# Mutations in a minibinder against a mycobacterial GTP cyclohydrolase 1 type 2 homolog

The target is the GTP cyclohydrolase 1 type 2 homolog from Mycobacterium.

Target sequence: MSVRLADVIEVLDQAYPPRLAESWDSVGLVCGDPADVVDSVTVAVDATAAVVDEVPEGGLLLAHHPLLLRGVDTVAASTPKGALVHRLIRSGRSLFTAHTNADSASPGSPTRWRRRWV

Starting binder sequence: GIRYVRIRLRKVYEVPLDDDDDDDDELEEAIARFARRLNDSKKSAAEVLLRIIRLLVRFFRENPIKLFIYVEIKQ

Predicted complex (target, then binder):
């Protein structure tokens, strides 16, 4: 049994409900198939081309800032954002955004650092 | 440079299992180093990403299939 993208999404959505996002925001799964197996999660502030190139095949990129915030008329690979989406999809990679919903779900002081890991 | 944290998932039987506390300390130090670098330049984003990282790590360790988690930081 392997971890699937849908399993990760469910955890993220339960902790950071999409309904907490600002009305202008764009959060959640940007591209990728929830049925796919996920072998890694790369966490970054922005889904830049440089970061996307570092995401392993079959990996999930979790970005704080949305790639397609104002939407797009096209995802043709000849466009800068379309090229990123195509590179992710063709290699079984996915992109998820946790933005203002994540900000709202974690109000106040930062969670204290935990040293122990199981 | 490029800044990100990667959580890699491996089944325990696919890698040598080591109960050495140094592995746990190395992971915590990597997370702390990532936090300091983000916190210095993008404080609120760093705090959110750290909470997300801790959430996902907790989720993966509670997975019925035992997983070994690797964290790496790209600077």
């Amino acid at each position: 049994m392997s971890v699937r993208l849908a399993d990760v999404i469910e955890v993220l959505d339960q902790a950071y409900p999409p309904r907490l996002a600002e009305s202008w925001d764009s959060v959640g799964l940007v591209c990728g198939d929830p049925a796919d197996v996920v072998d890694s999660v790369t966490v970054a502030v922005d889904a830049t081309a440089a970061v996307v190139d570092e995401v392993p095949e079959g990996g999930l990129l979790l970005a704080h800032h949305p790639l397609l915030l104002r939407g797009v008329d096209t995802v043709a690979a000849s466009t800068p954002k379309g090229a990123l989406v195509h590179r992710l999809i063709r290699s079984g990679r996915s992109l998820f955004t946790a933005h203002t919903n994540a900000d709202s779900a974690s109000p106040g002081s930062p969670t204290r650092w935990r040293r122990r890991w199981v | 440079g490029i800044r990100y944290v990667r959580i890699r998932l491996r089944k325990v039987y696919e890698v040598p299992l080591d109960d050495d506390d140094d592995d746990d300390d190395e992971l915590e130090e990597a997370i702390a180093r990532f936090a300091r670098r983000l916190n210095d330049s993008k404080k609120s984003a760093a705090e959110v990403l750290l909470r997300i990282i801790r959430l996902l790590v907790r989720f993966f360790r509670e997975n019925p299939i035992k997983l070994f988690i690797y964290v790496e930081i790209k600077q």

All structures and effects on binding described here come from computation rather than experiment.

## Helix 2 and strand 1

The binder mutant V48H/R54Y, altered in helix 2, is predicted to bind worse than the starting sequence, which remains the parent. V48 lies against target H64 and D103, whereas R54 has no lasting contact. The mutant cannot be placed reliably on the target, so its contacts offer no explanation.

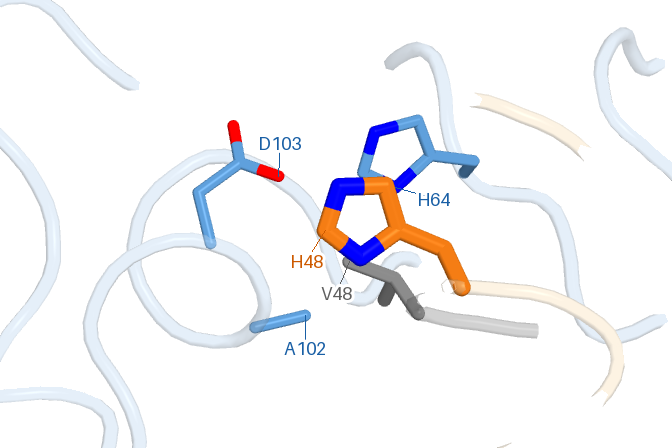
V48H beside target H64, A102 and D103, with the old side chain gray, the new one orange and target residues blue. In every panel, a dashed line is a polar contact in that particular model; only those that persist from model to model count as bonds in the text.

With R3I and R6T in strand 1, predicted binding is stronger, and this mutant becomes the parent sequence. Position 3 only grazes target A44 either way. T6 keeps the hydrogen bond to target T42 and the contact with P56, but gives up arginine's reach to S40 and the E54 backbone. Binder R8 now also meets target P56. Both new residues are β-branched and may favor the strand conformation.

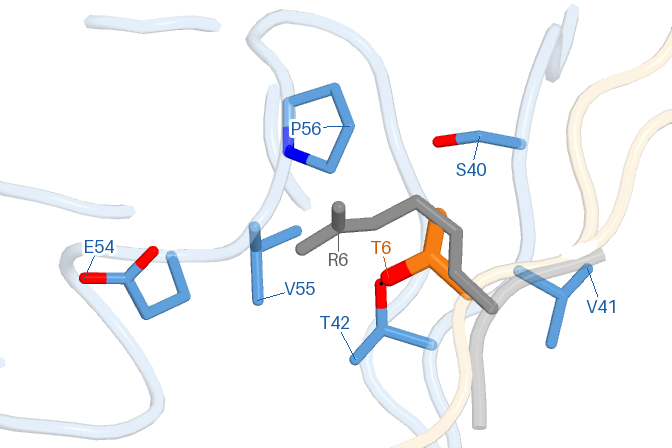
R6T with target S40, T42, E54 and P56.

I7K in strand 1 and K74A in strand 2 leave predicted binding about the same and are not kept. Position 7 loses its backbone hydrogen bond to target V41, and position 74 its salt bridge to target E54. The binder shifts, and new contacts, including binder V12 against target E54, may compensate.

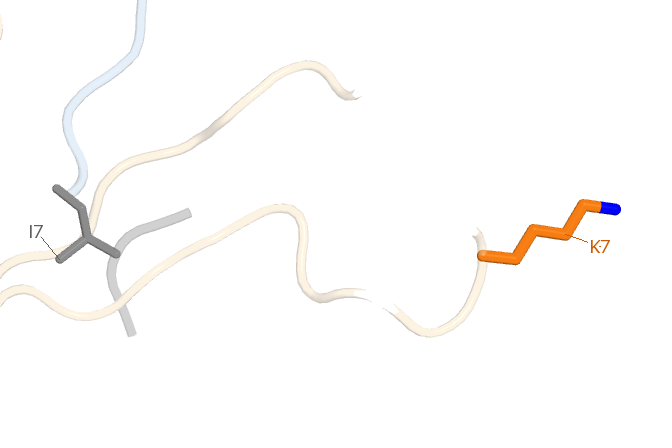
I7K, with the parent binder superimposed on the new pose.

## Helix 2 and its flanking loops

The loop mutations K42H and N63F give a predicted gain and enter the parent sequence. H42 rests against target V45, where the parent's lysine has no stable contact. F63 covers target M1 and V3, whereas asparagine only brushes V3. Either ring could help by burying exposed nonpolar surface.

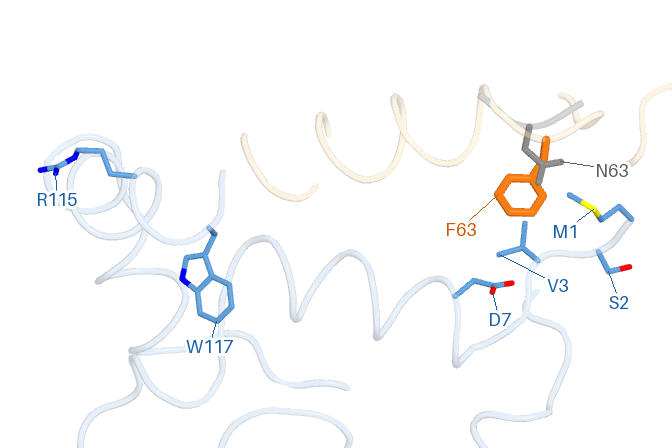
N63F with target M1, S2, V3 and D7.

Combining F34Y in helix 1 with V48L in helix 2 is predicted to impair binding, so the parent sequence stands. Position 34 loses a marginal contact with target V43. L48 retains target H64 and A102 but not D103, and binder A45 separates from H64. Leucine may fit this site less well than valine, although its effect is not isolated.

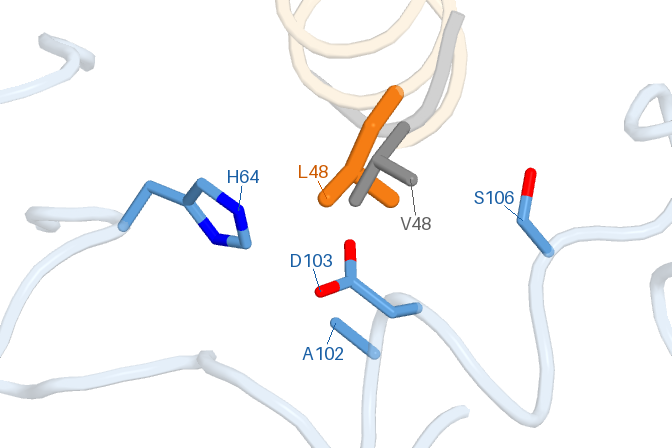
V48L with target H64, A102, D103 and S106.

L55I in helix 2 and F63W in the following loop are together predicted to be harmless, but bring no clear gain and are not retained. Position 55 trades target V11 for Y16 and W113. W63 keeps target V3, adds S2 and D7, and hydrogen bonds to the M1 backbone. The site appears to accommodate a larger aromatic ring.

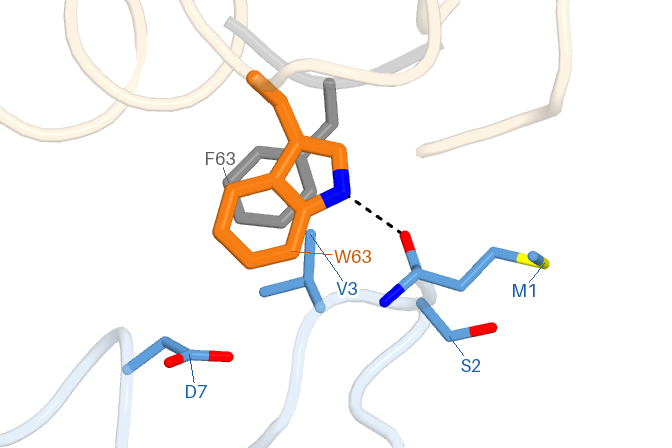
F63W with target M1, S2, V3 and D7.

The helix 2 mutant V48G/I52K shows a large predicted loss and is discarded. Glycine gives up valine's contacts with target H64, A102 and D103. In a shifted pose, K52 reaches these residues and forms a salt bridge with D103, but isoleucine's packing against target Y16 and L62 is gone, leaving a backbone hydrogen bond to Y16. The polar interactions probably cannot repay the lost hydrophobic burial, and glycine may also destabilize the helix.

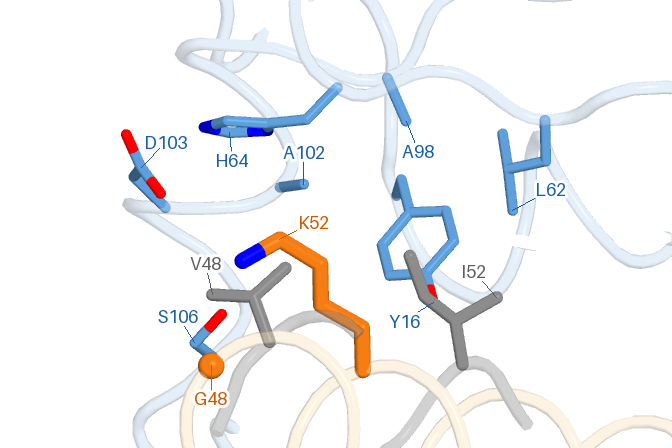
I52K and V48G with target Y16, L62, H64, A102 and D103.

## The strands and nearby positions

Predicted binding is weaker with I2Y and T6Y in strand 1, and neither is kept. In the parent, I2 touches target A50, while T6 hydrogen bonds to target T42 and meets P56. Neither tyrosine finds a steady partner, and as the binder moves, its Y4 loses the hydrogen bond to target E54. One or both rings may fit poorly along the paired strands.

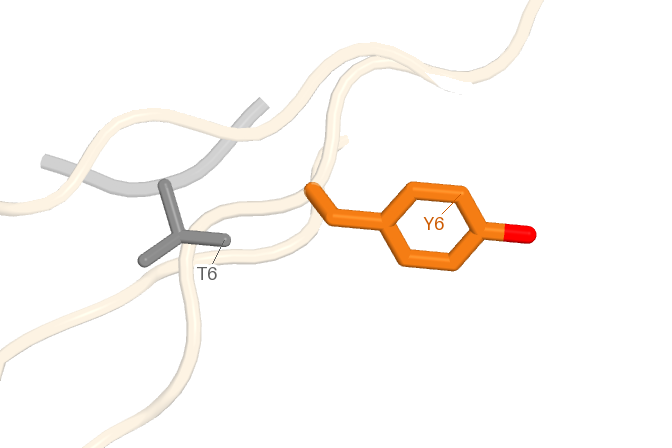
T6Y, with the parent binder overlaid on the new pose.

R8N with L9K, further along strand 1, is predicted to be harmful, and the parent sequence is unchanged. N8 loses arginine's contact with target P56. Leucine's contacts with target V3 and D39, including the backbone hydrogen bond to D39, disappear as the pose changes and K9 settles against target E54. This suggests that the strand pairing is disturbed.

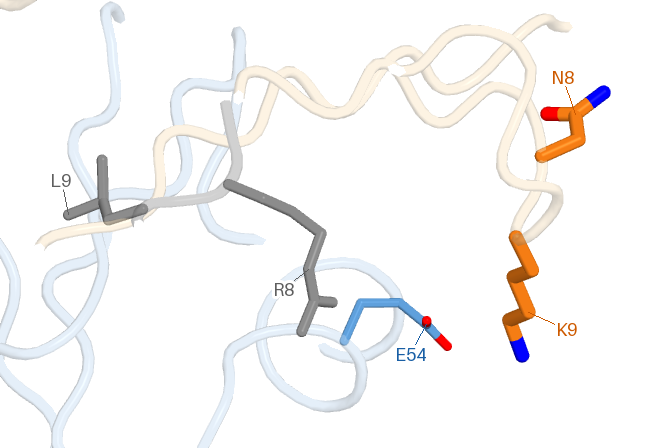
L9K and R8N with target E54, the parent binder superimposed on the new pose.

The strand 1 mutant L9Y/K11Y is predicted to bind worse and is set aside. Y9 retains neither the packing against target V3 and D39 nor the backbone bond to D39, and Y11 loses a faint contact with target S2. Position 9 has more to lose and is the likelier cause.

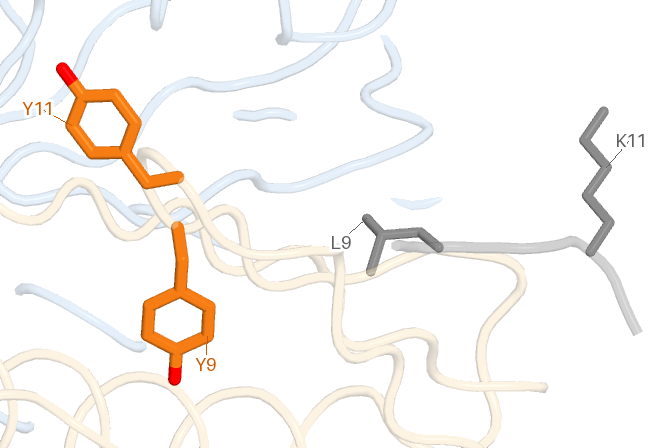
L9Y and K11Y, with the parent binder overlaid on the new pose.

V5I in strand 1 and I65F in strand 2 are predicted to improve binding, and both are carried forward. I5 preserves the backbone hydrogen bond to target V43, though not valine's packing in this model. F65 sits against target V3, which isoleucine scarcely reaches, and binder F34 gains contact with target V43. Fuller hydrophobic coverage of V3 is a plausible contribution.

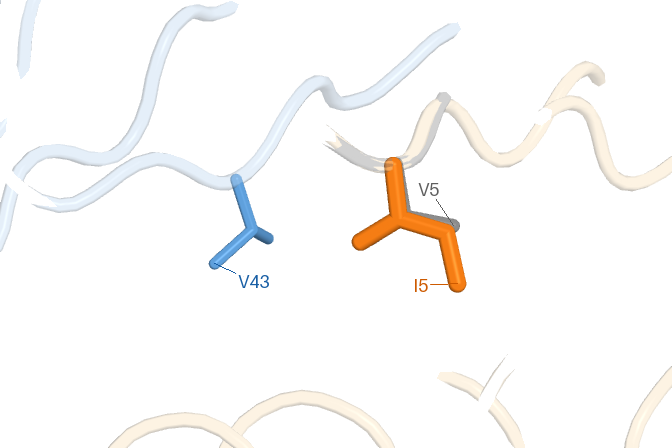
V5I with target V43 and W117.

I2D and Y4F in strand 1, together with K74R in strand 2, yield a predicted gain and define the new parent sequence. D2 exchanges isoleucine's contact with target A50 for T48 and V51, hydrogen bonding to T48. F4 loses tyrosine's hydrogen bond to target E54 but adds A44 and V51 to its contacts with T42 and E54. R74 forms a salt bridge with target E54 that the parent's lysine lacks. The mutations may be complementary, with arginine satisfying the carboxylate while phenylalanine covers nonpolar surface.

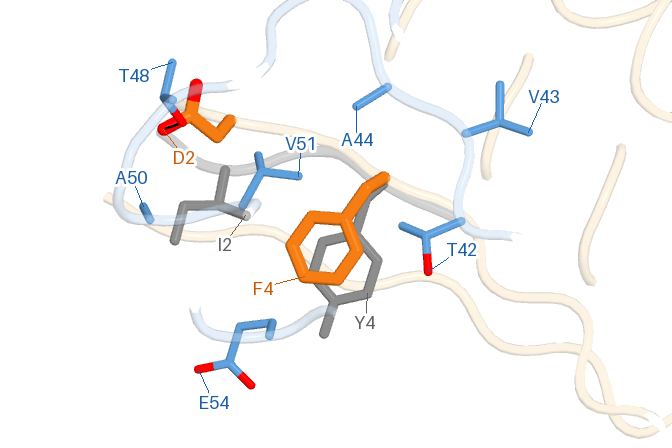
Y4F and I2D with target T42, A44, T48, V51 and E54.

With V12P in the loop after strand 1 and D22L in helix 1, predicted binding is much weaker, and the mutant is dropped. Neither position has a steady target contact before or after, so direct contacts do not explain the result. The binder shifts and its D2 leaves target T48 and V51, perhaps because the mutations alter the binder's own conformation.

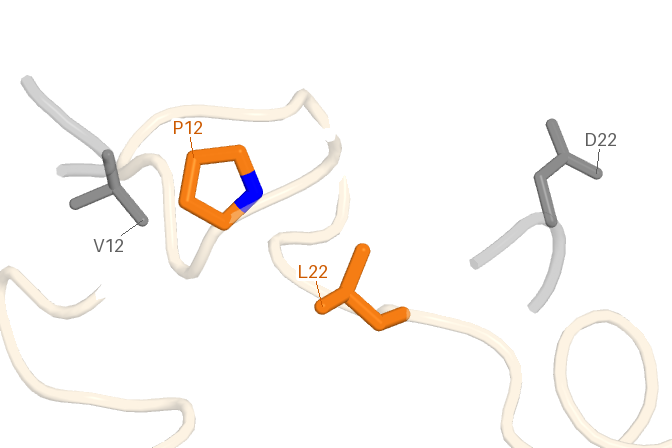
V12P and D22L, with the parent binder superimposed on the new pose.

## The face formed by strand 1 and helix 2

L9F in strand 1 with F60R in helix 2 is predicted to impair binding severely and is not adopted. F9 keeps the backbone bond to target D39 and extends to V3, S40 and V41. R60, however, abandons phenylalanine's contacts with target V8 and V41, and binder L56 parts from target L12. Placing a charge at this hydrophobic patch is the more likely cause.

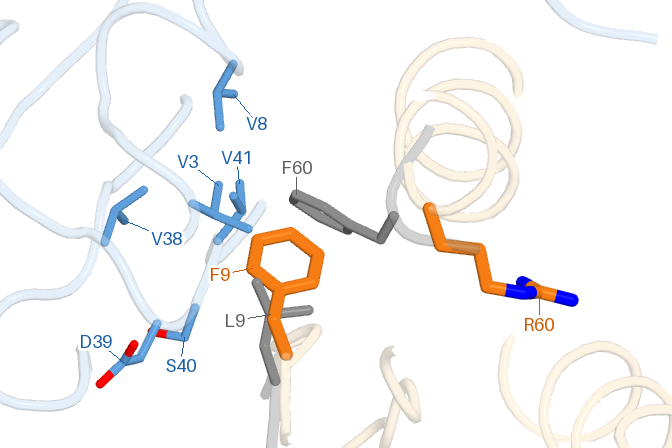
L9F and F60R with target V3, V8, D39, S40 and V41.

F4W in strand 1 and I53M in helix 2 produce a predicted loss, leaving the parent sequence in place. W4 keeps target T42, V51 and E54 but loses A44, and binder R74 no longer packs against E54. M53 touches target V43 as isoleucine does. The larger indole may sit less snugly, although methionine's flexibility could also contribute.

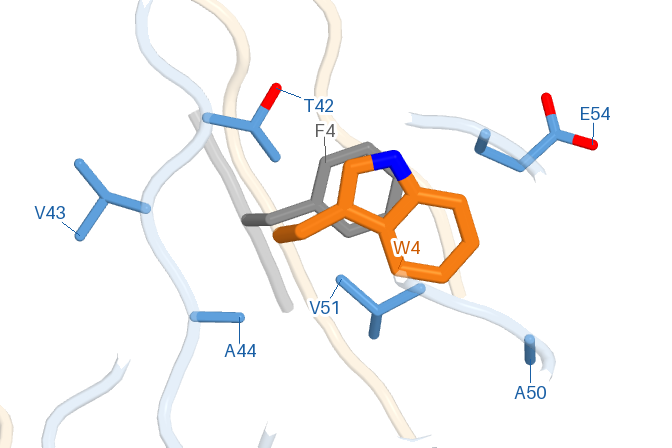
F4W with target T42, A44, V51 and E54.

The mutant carrying R8K in strand 1 and V48L in helix 2 is predicted to bind far worse and is rejected. Where arginine rests on target P56, K8 only skims D39, S40 and P56. L48 still meets target H64 and A102, but binder L49 loses H64. As in the earlier V48L mutant, leucine may displace a neighbor from this histidine, though these modest changes do not fully explain so large a loss.

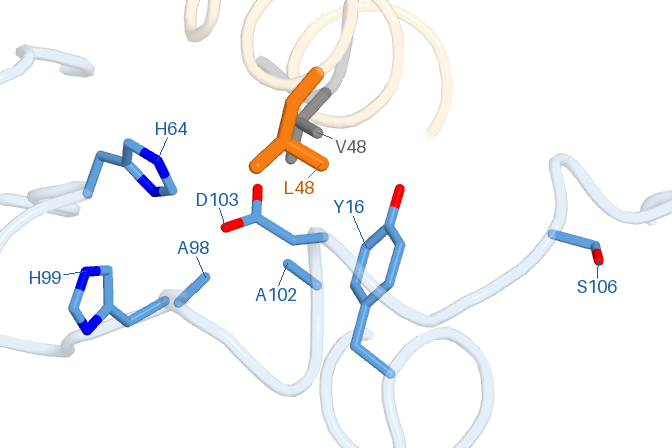
V48L with target Y16, H64, A102 and D103.

I5Y in strand 1 and L56M in helix 2 are predicted to be very harmful together, and neither is retained. Y5 keeps the backbone bond to target V43 but lacks the packing that I5 makes there in the current parent. M56 moves from target L12 to V41. Binder F4, V48 and L49 also lose contacts, suggesting a poorer fit across both strand and helix.

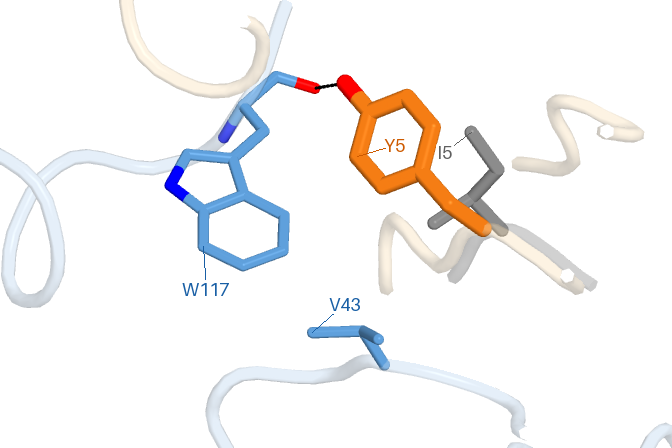
I5Y with target V43 and W117.

## The complete interface

The best design carries I2D, R3I, Y4F, V5I, R6T, K42H, N63F, I65F and K74R. It is predicted to bind far better than the starting sequence, and its interface is modelled with confidence.

Final binder sequence: GDIFITIRLRKVYEVPLDDDDDDDDELEEAIARFARRLNDSHKSAAEVLLRIIRLLVRFFREFPFKLFIYVEIRQ

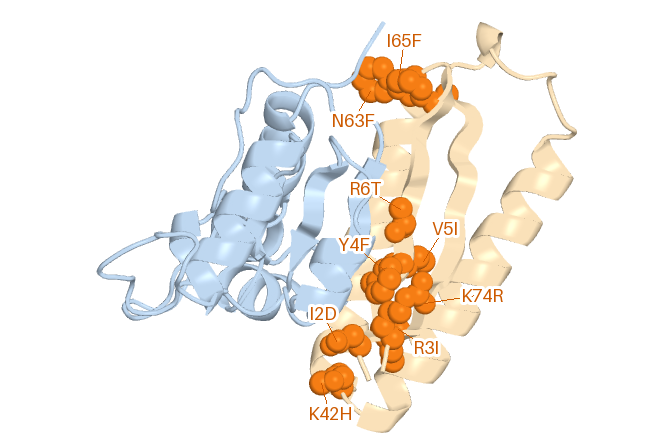
The final complex, with the target pale blue, the binder pale orange and side chains that differ from the start as orange spheres.

The predictions favor a binder strand whose backbone pairs with target V43, V41 and D39 through I5, I7 and L9. Along it, they favor aliphatic residues at 5 and 9, small hydrogen-bonding residues at 2 and 6 for target T48 and T42, and phenylalanine at 4 over target A44 and V51. Arginines at binder positions 8 and 74 engage target P56 and E54. Because mutations are tested in combination, these individual preferences are inferences.

On helix 2, the favored face is hydrophobic: a compact V48 beside target H64, L49 and I53 over target V43, I52 against target Y16 and L62, and L55, L56, F59 and F60 along target V8, V11 and L12. Beyond the helix, binder H42 meets target V45, and aromatic residues at 63 and 65 cover the target's N terminus.

The predictions disfavor mutants with a charge at binder position 52 or 60, tyrosine at 2, 5, 6 or 9, tryptophan at 4, or the tested replacements of R8, V48 and L56. They also argue for caution with mutations away from the contact surface, such as proline just after strand 1, that may change how the binder presents its strand and helix.